Side-chain changes in a minibinder against DctP

The target was a DctP protein from Rhodobacterales, or possibly one domain of it. Its site was a mostly helical surface on which aromatic and aliphatic side chains lay among charged ones.

Target sequence: MLMASGYPEDNFMTVNIRMFLDEITETAEIAVDLKPNGALIPLNSIKGAVQKGQVQLGEVRLGVHANEEPMLDLAGVPFVAPDYPTVWLLKDMQKDYVSDWFDSQGLVLLYQAPWPGAGFYTKGPMDSLEAIQGKRLRIPNTPIQSMGNLMGYNAVLLPFAEVPQAFSTGLIDAMFTSPQTGIDIQAWDHTDHFTYVGASLATNAVFMNRRAFDALTPDQQTAVRTAAARAELRGWEMSAAATEAQIVSLREQGMTIGTLPEDIAAKLDEIAPQLVQDWLNIASPEAAEVYHRYQALR

Starting binder, 72 residues: MKYGWRAFIFAQKYPDVKNLEELKKEAKKFYKELAEVTDFVDFSEEEFEKIFKEVKWEDLEELIERLRRFSR

A model of the two together, with the target as the first chain:
Amino acid sequence: MLMASGYPEDNFMTVNIRMFLDEITETAEIAVDLKPNGALIPLNSIKGAVQKGQVQLGEVRLGVHANEEPMLDLAGVPFVAPDYPTVWLLKDMQKDYVSDWFDSQGLVLLYQAPWPGAGFYTKGPMDSLEAIQGKRLRIPNTPIQSMGNLMGYNAVLLPFAEVPQAFSTGLIDAMFTSPQTGIDIQAWDHTDHFTYVGASLATNAVFMNRRAFDALTPDQQTAVRTAAARAELRGWEMSAAATEAQIVSLREQGMTIGTLPEDIAAKLDEIAPQLVQDWLNIASPEAAEVYHRYQALR
Amino acid sequence: MKYGWRAFIFAQKYPDVKNLEELKKEAKKFYKELAEVTDFVDFSEEEFEKIFKEVKWEDLEELIERLRRFSR
């Protein structure tokens, strides 16, 4: 069988996938050839390729498909699930909804894993809400663009690959992204302060073509689900550990690790209900009920 | 949920354990095995003990039961 994924070999998401695949080979004689880094299929096309049976397994960031199903973007809405405990709880509360959606797509959800939370990369300290007004902030997605604009930034949506040149030409003054991305682009060449926020811990899903899963023996299906449950726990731990180590690495490269100023924190608290309300306005009644039950338990 | 979130996750994943001592044993085994096969996670006895600091078994059981009720 083939698996397509969007991230490099040394990314913890890909390391976790290889450990998952090695386990199902050892326990159930299931052979899977992983094609990572978008080399076989670009990230945005992986779900469709798995649906068509062009490959049997895939990994995507759930939010990529949020226009098909708003539930897939809930973890990406700032401050809905801003840390590892809350994103774990949200994953549990939405599990049946998301699994049923994957089933409706001819797919089997196997496991999820979270990305590290994000922070602000700035030139000089992030001193106050007034100090950030009008500065050009690179953001990775539309919910974060909304957050940036409501804070008083001019939020600029740019692909990851364009960020170093955007700093060099003066198109942006700052960026909001994970410590993983900051290390990948050597953020210390463009900025000198990092202020961790968390804000949202977006998740990846690993999933399988339904027909390919159903063609497995019952023992093989059990082995896949057992390995997937282990991969989910491992992915949470690797992500949390990677966040801590990555922040240390930024400091070792000479960046100052800052604290979010109280006036900015207060502003984010003021705008967070609007961001979640924007999501609720497009969510089905069933999706909204999952959010409300999650909020009651958190 | 802020305190002991890793202990809560382990309690969900090891449903056959009946007390905190057994849960710690399974969690320690998990971390040691993971640290042997990847550079992303290290094992430290000091850091491991922080996971279970101020954790009460009864609180974990209650949280798991609440989660099951809300998920249904």

Every structure here was modeled, so each effect on binding is a prediction rather than a measurement. Binder helix 1 lay against target W88, L233 and E237, helix 2 and the following loop reached target M19 and M238, and helix 4 met target M93 and L297. A script chose the changes, making each on the binder that was then the running best.

Step 1 changed F to L at position 70, in helix 4, where the ring rested against target M93 and L297 and the backbone hydrogen-bonded to target R293. Predicted performance was about level, and the start remained the running best. Leucine kept those contacts and added target A296, suggesting that the ring was dispensable.

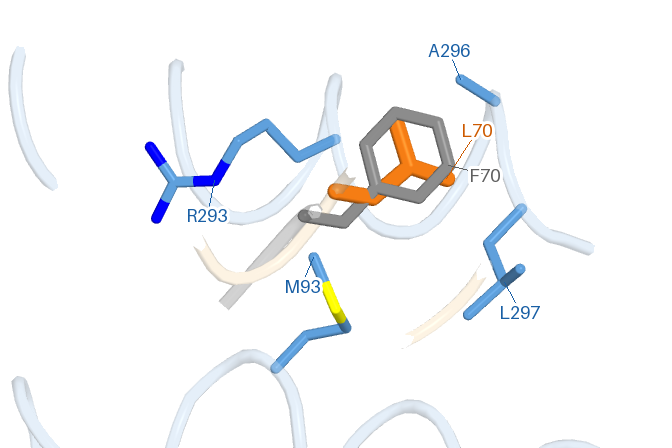
F to L at position 70, with the old side chain gray, the new one orange, and target M93, R293, A296 and L297 blue. The close-ups each come from a single predicted structure, whose polar contacts are dashed; a bond that most other predictions lack is treated as absent in the text.

Step 2 changed R to H at position 6, a helix 1 residue that formed a salt bridge with target E237. The variant underperformed in silico and was dropped. Histidine still touched that glutamate and hydrogen-bonded to it, but a short, rigid ring may have suited it less than a flexible chain.

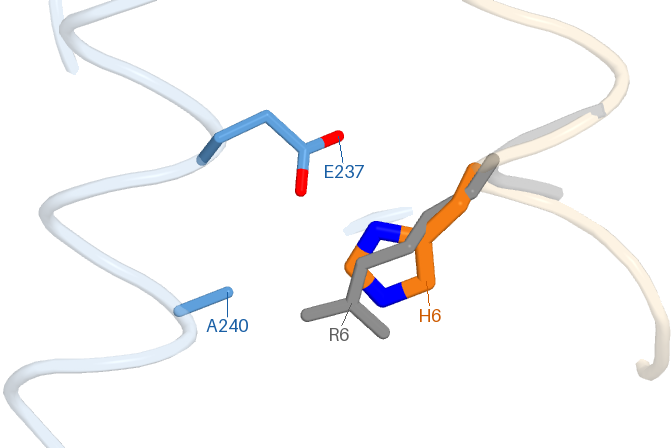
R to H at position 6, beside target E237 and A240.

In step 3, L to A at position 67 altered a helix 4 residue lying against target D92. This was expected to hurt binding greatly, so leucine stayed. The variant could not be placed reliably on the target; plausibly a methyl group was too small to support the helix there.

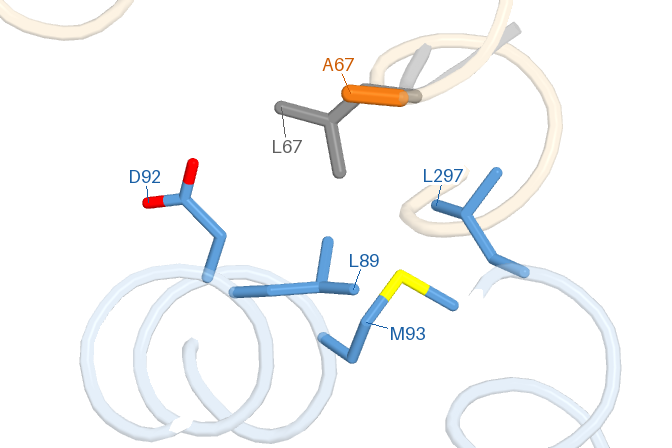
L to A at position 67, with target L89, D92, M93 and L297.

Step 4 returned to the ring touching target M93 and L297, with F to R at position 70. It underperformed in silico and was set aside. No dependable complex emerged, though a charge would probably sit poorly between those nonpolar side chains.

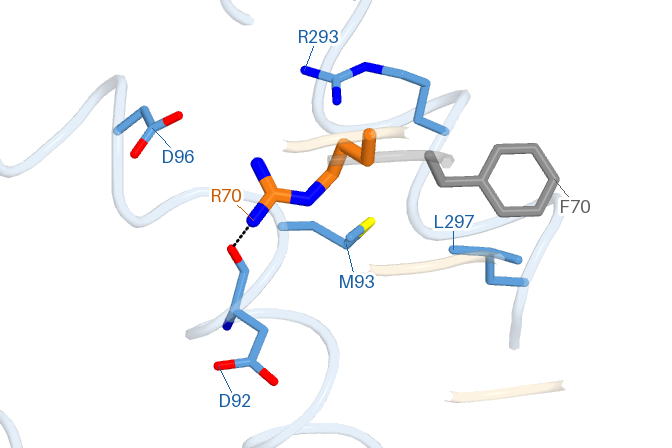
F to R at position 70, among target D92, M93, D96, R293 and L297.

Step 5 combined R to K at position 6, I to V at position 9 and Y to H at position 31. The isoleucine, in helix 1, had touched target W88, while the arginine and the helix 2 tyrosine made polar contacts with target E237. Together the changes were expected to hurt, and none was kept. The modeled arrangement was uncertain. All three side chains became shorter and may have lost reach, but none could be blamed individually.

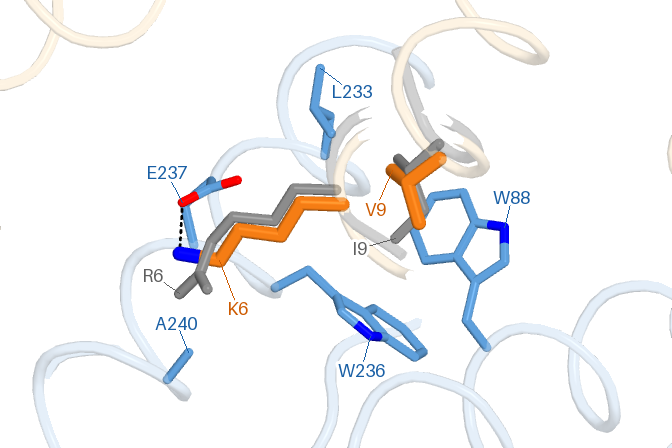
R to K at position 6 and I to V at position 9, near target W88, L233 and E237.

Step 6 changed K to H at position 13, where the helix 1 lysine lay across target W88 and L233 and formed a salt bridge with target E232. The variant outperformed the start in silico and became the running best. Histidine gave up the salt bridge, kept the other two contacts, and settled against target A229, hydrogen-bonding to its backbone. A compact polar ring apparently suited this spot by packing and bonding at once. Binder Q12 also gained packing with target W88, and binder L34 with target M19.

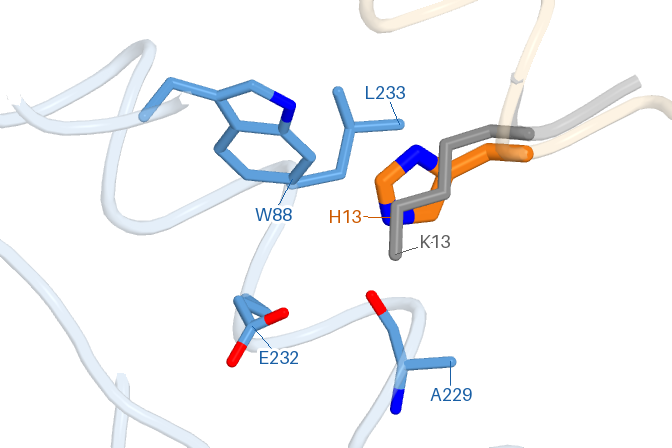
K to H at position 13, with target W88, A229, E232 and L233.

Step 7 paired Q to F at position 12 with L to F at position 34. The helix 1 glutamine had hydrogen-bonded to target W88 and D92, and the helix 2 leucine had touched target M19 and R234. The pair underperformed badly in silico and was discarded. With no trustworthy placement to inspect, lost hydrogen bonds and crowding by the rings both remained possible causes.

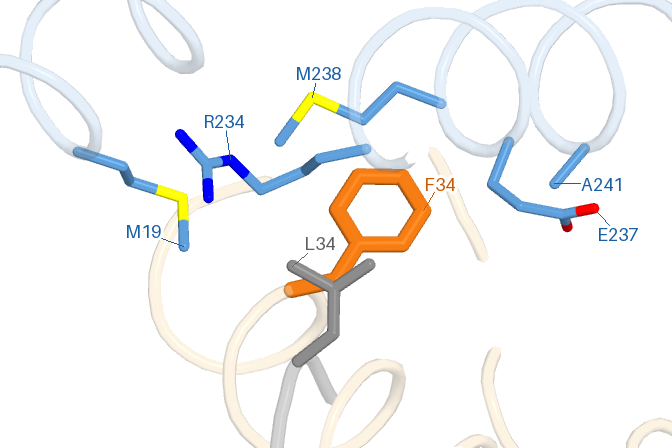
L to F at position 34, near target M19, R234 and M238.

Step 8 made two helix 1 changes, W to F at position 5 and Q to W at position 12. The original tryptophan covered target Y84, P85 and A240, and the glutamine bonded to target W88 and D92. Expected to hurt binding, these changes were not carried forward. Binder F5 touched only target P85 and W88, binder W12 met target W88 without hydrogen bonds, and binder H13 lost its bond to target A229. Either the smaller ring at position 5 or the missing bonds could have been responsible.

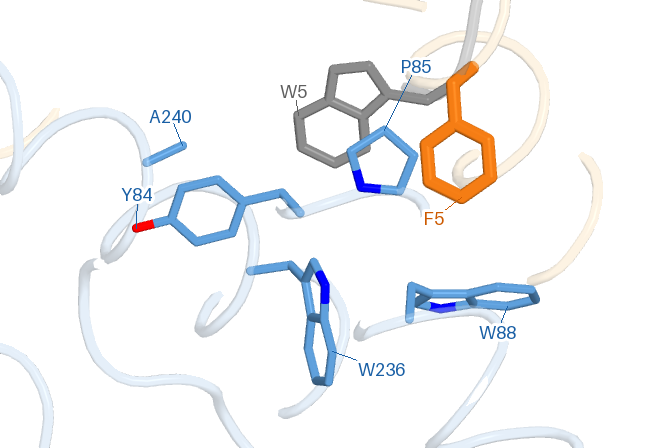
W to F at position 5, with target Y84, P85, W88, W236 and A240.

Step 9 brought together W to L at position 5, F to K at position 10 and R to L at position 66. The tryptophan had lain on target Y84, P85 and A240, the helix 1 phenylalanine on target L233, and the helix 4 arginine on target L297. In silico the variant underperformed by a wide margin, and the running best stood. Its position on the target was unresolved, perhaps because helix 1 had lost two aromatic contacts and gained a charge facing a leucine.

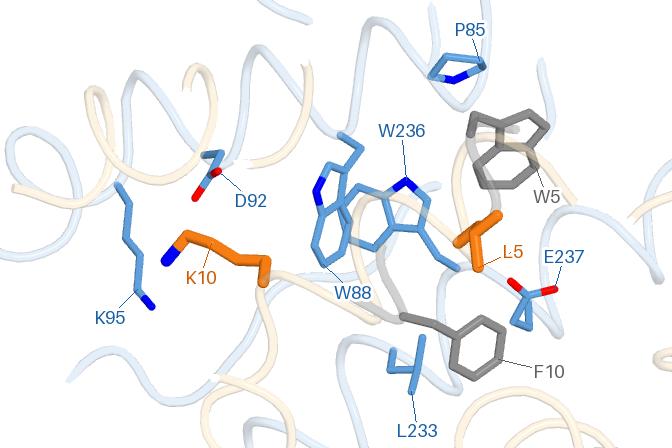
W to L at position 5 and F to K at position 10, overlaid on the earlier design's pose near target P85, W88, L233 and E237.

Step 10 tried F to A at position 70, whose ring then contacted target M93, R293 and L297. Little difference was predicted, and phenylalanine was retained. Alanine still reached target M93 and L297 and kept the backbone bond to target R293, so size seemed to matter little here.

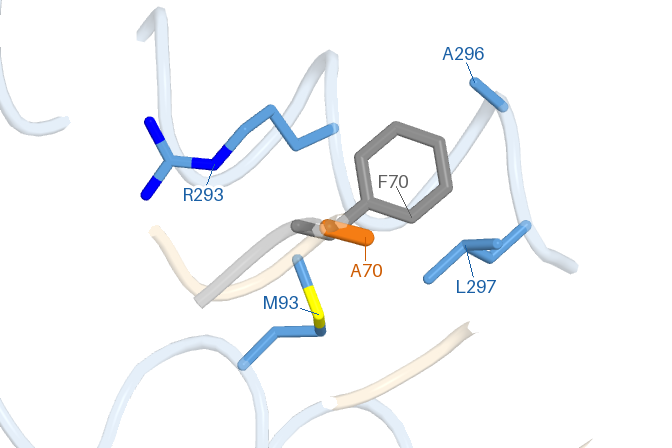
F to A at position 70, beside target M93, R293, A296 and L297.

Step 11 changed L to F at position 67, which in the running best touched target L89 and L297. The change was expected to hurt and was rejected. The ring kept both neighbors and added target D92 and M93, so the contacts did not explain the result. Since alanine had also fared poorly, the position probably favored leucine's intermediate size.

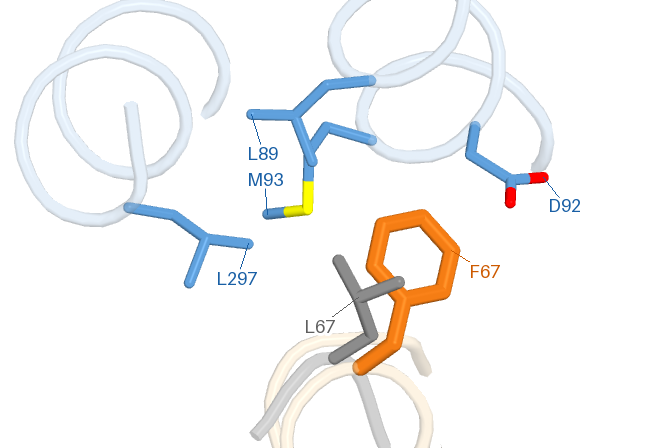
L to F at position 67, with target L89, D92, M93 and L297.

Step 12 combined M to G at position 1, I to L at position 9 and Q to E at position 12. The terminal methionine had touched target P85, the isoleucine target W88, and the glutamine target W88 and D92. The set made no clear difference in silico and was not adopted. Glycine held no lasting contact, leucine added target L233, and glutamate kept the bond to target W88 but put a negative charge near target D92. Packing also shifted around helix 2 and the following loop, and gains and losses may have canceled.

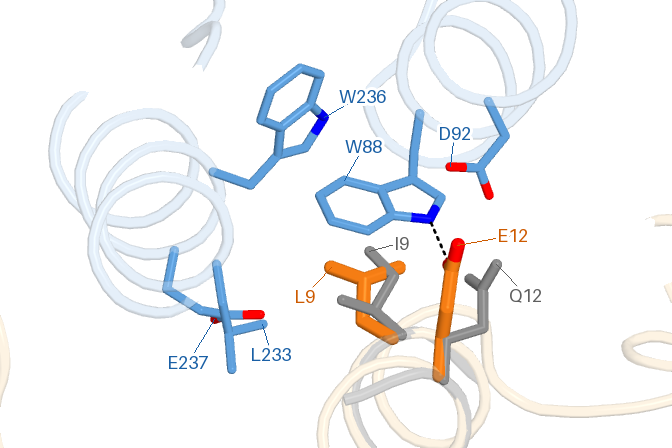
I to L at position 9 and Q to E at position 12, near target W88, D92 and L233.

Step 13 changed F to Y at position 40, R to E at position 66 and S to R at position 71. The loop phenylalanine had nestled among target F12, V15 and M238, the arginine had touched target L297, and the serine, beyond helix 4, had only grazed target D96. This combination was expected to help, and it became the running best. Tyrosine kept the ring's contacts, added target A242 and hydrogen-bonded to the backbone of target D10 and F12. Binder E66 stayed on target L297, while binder R71 formed a salt bridge with target D92, close to the like-charged target K95. Binder F70 lost its backbone bond to target R293. The new hydroxyl may have anchored the loop, although its share of the gain was not isolated.

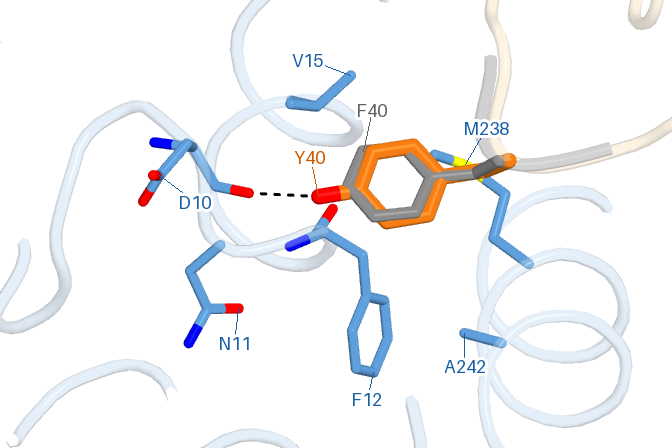
F to Y at position 40, with target D10, N11, F12, V15, M238 and A242.

Step 14 joined R to Q at position 6 with I to L at position 9. The arginine had paired with target E237, and the isoleucine had touched target W88 and W236. The variant outperformed the running best in silico and replaced it. Glutamine hydrogen-bonded to target E237, leucine added target L233 to the two tryptophans, and binder H13 gained a hydrogen bond to target E232. Leucine's branching may have fitted this nonpolar patch better, but neither change was tested alone.

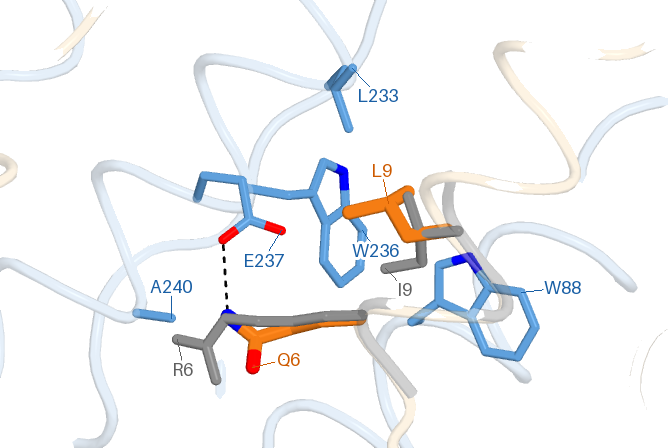
R to Q at position 6 and I to L at position 9, with target W88, L233, W236 and E237.

The step 14 design was the best overall and far outperformed the start in silico, with a confidently modeled interface. It carried Q6, L9, H13, Y40, E66 and R71.

Final binder: MKYGWQAFLFAQHYPDVKNLEELKKEAKKFYKELAEVTDYVDFSEEEFEKIFKEVKWEDLEELIEELRRFRR

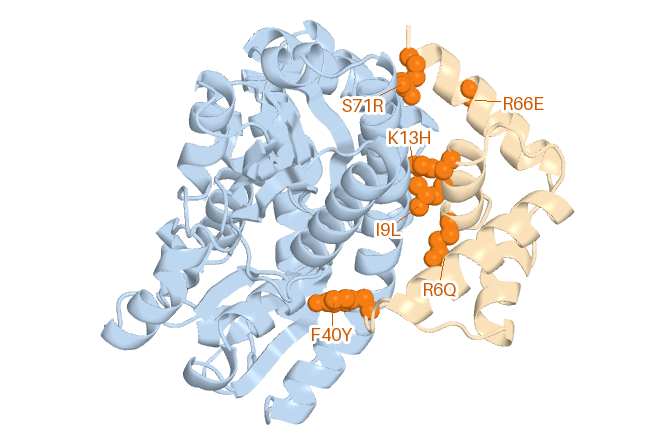
The whole final complex, with the target pale blue, the binder pale orange and side chains that differ from the start as orange spheres.

The predictions favored a binder whose helix 1 laid large nonpolar side chains (W5, L9 and F10) over target P85, W88, L233 and W236. Around them they favored neutral hydrogen-bonding groups: binder Q6 and Y31 toward target E237, binder Q12 toward target W88 and D92, and binder H13, the only gain traced to a single change, toward the backbone of target A229. Elsewhere the preferred binder had a tyrosine at position 40 reaching the target's backbone and a leucine at position 67, while position 70 accepted nonpolar side chains of several sizes. The predictions argued against histidine at position 6, alanine or phenylalanine at 67, and arginine at 70. Less certainly, because the changes came in groups, they disfavored shrinking binder W5, putting a charge at position 10, and placing aromatic rings at positions 12 and 34.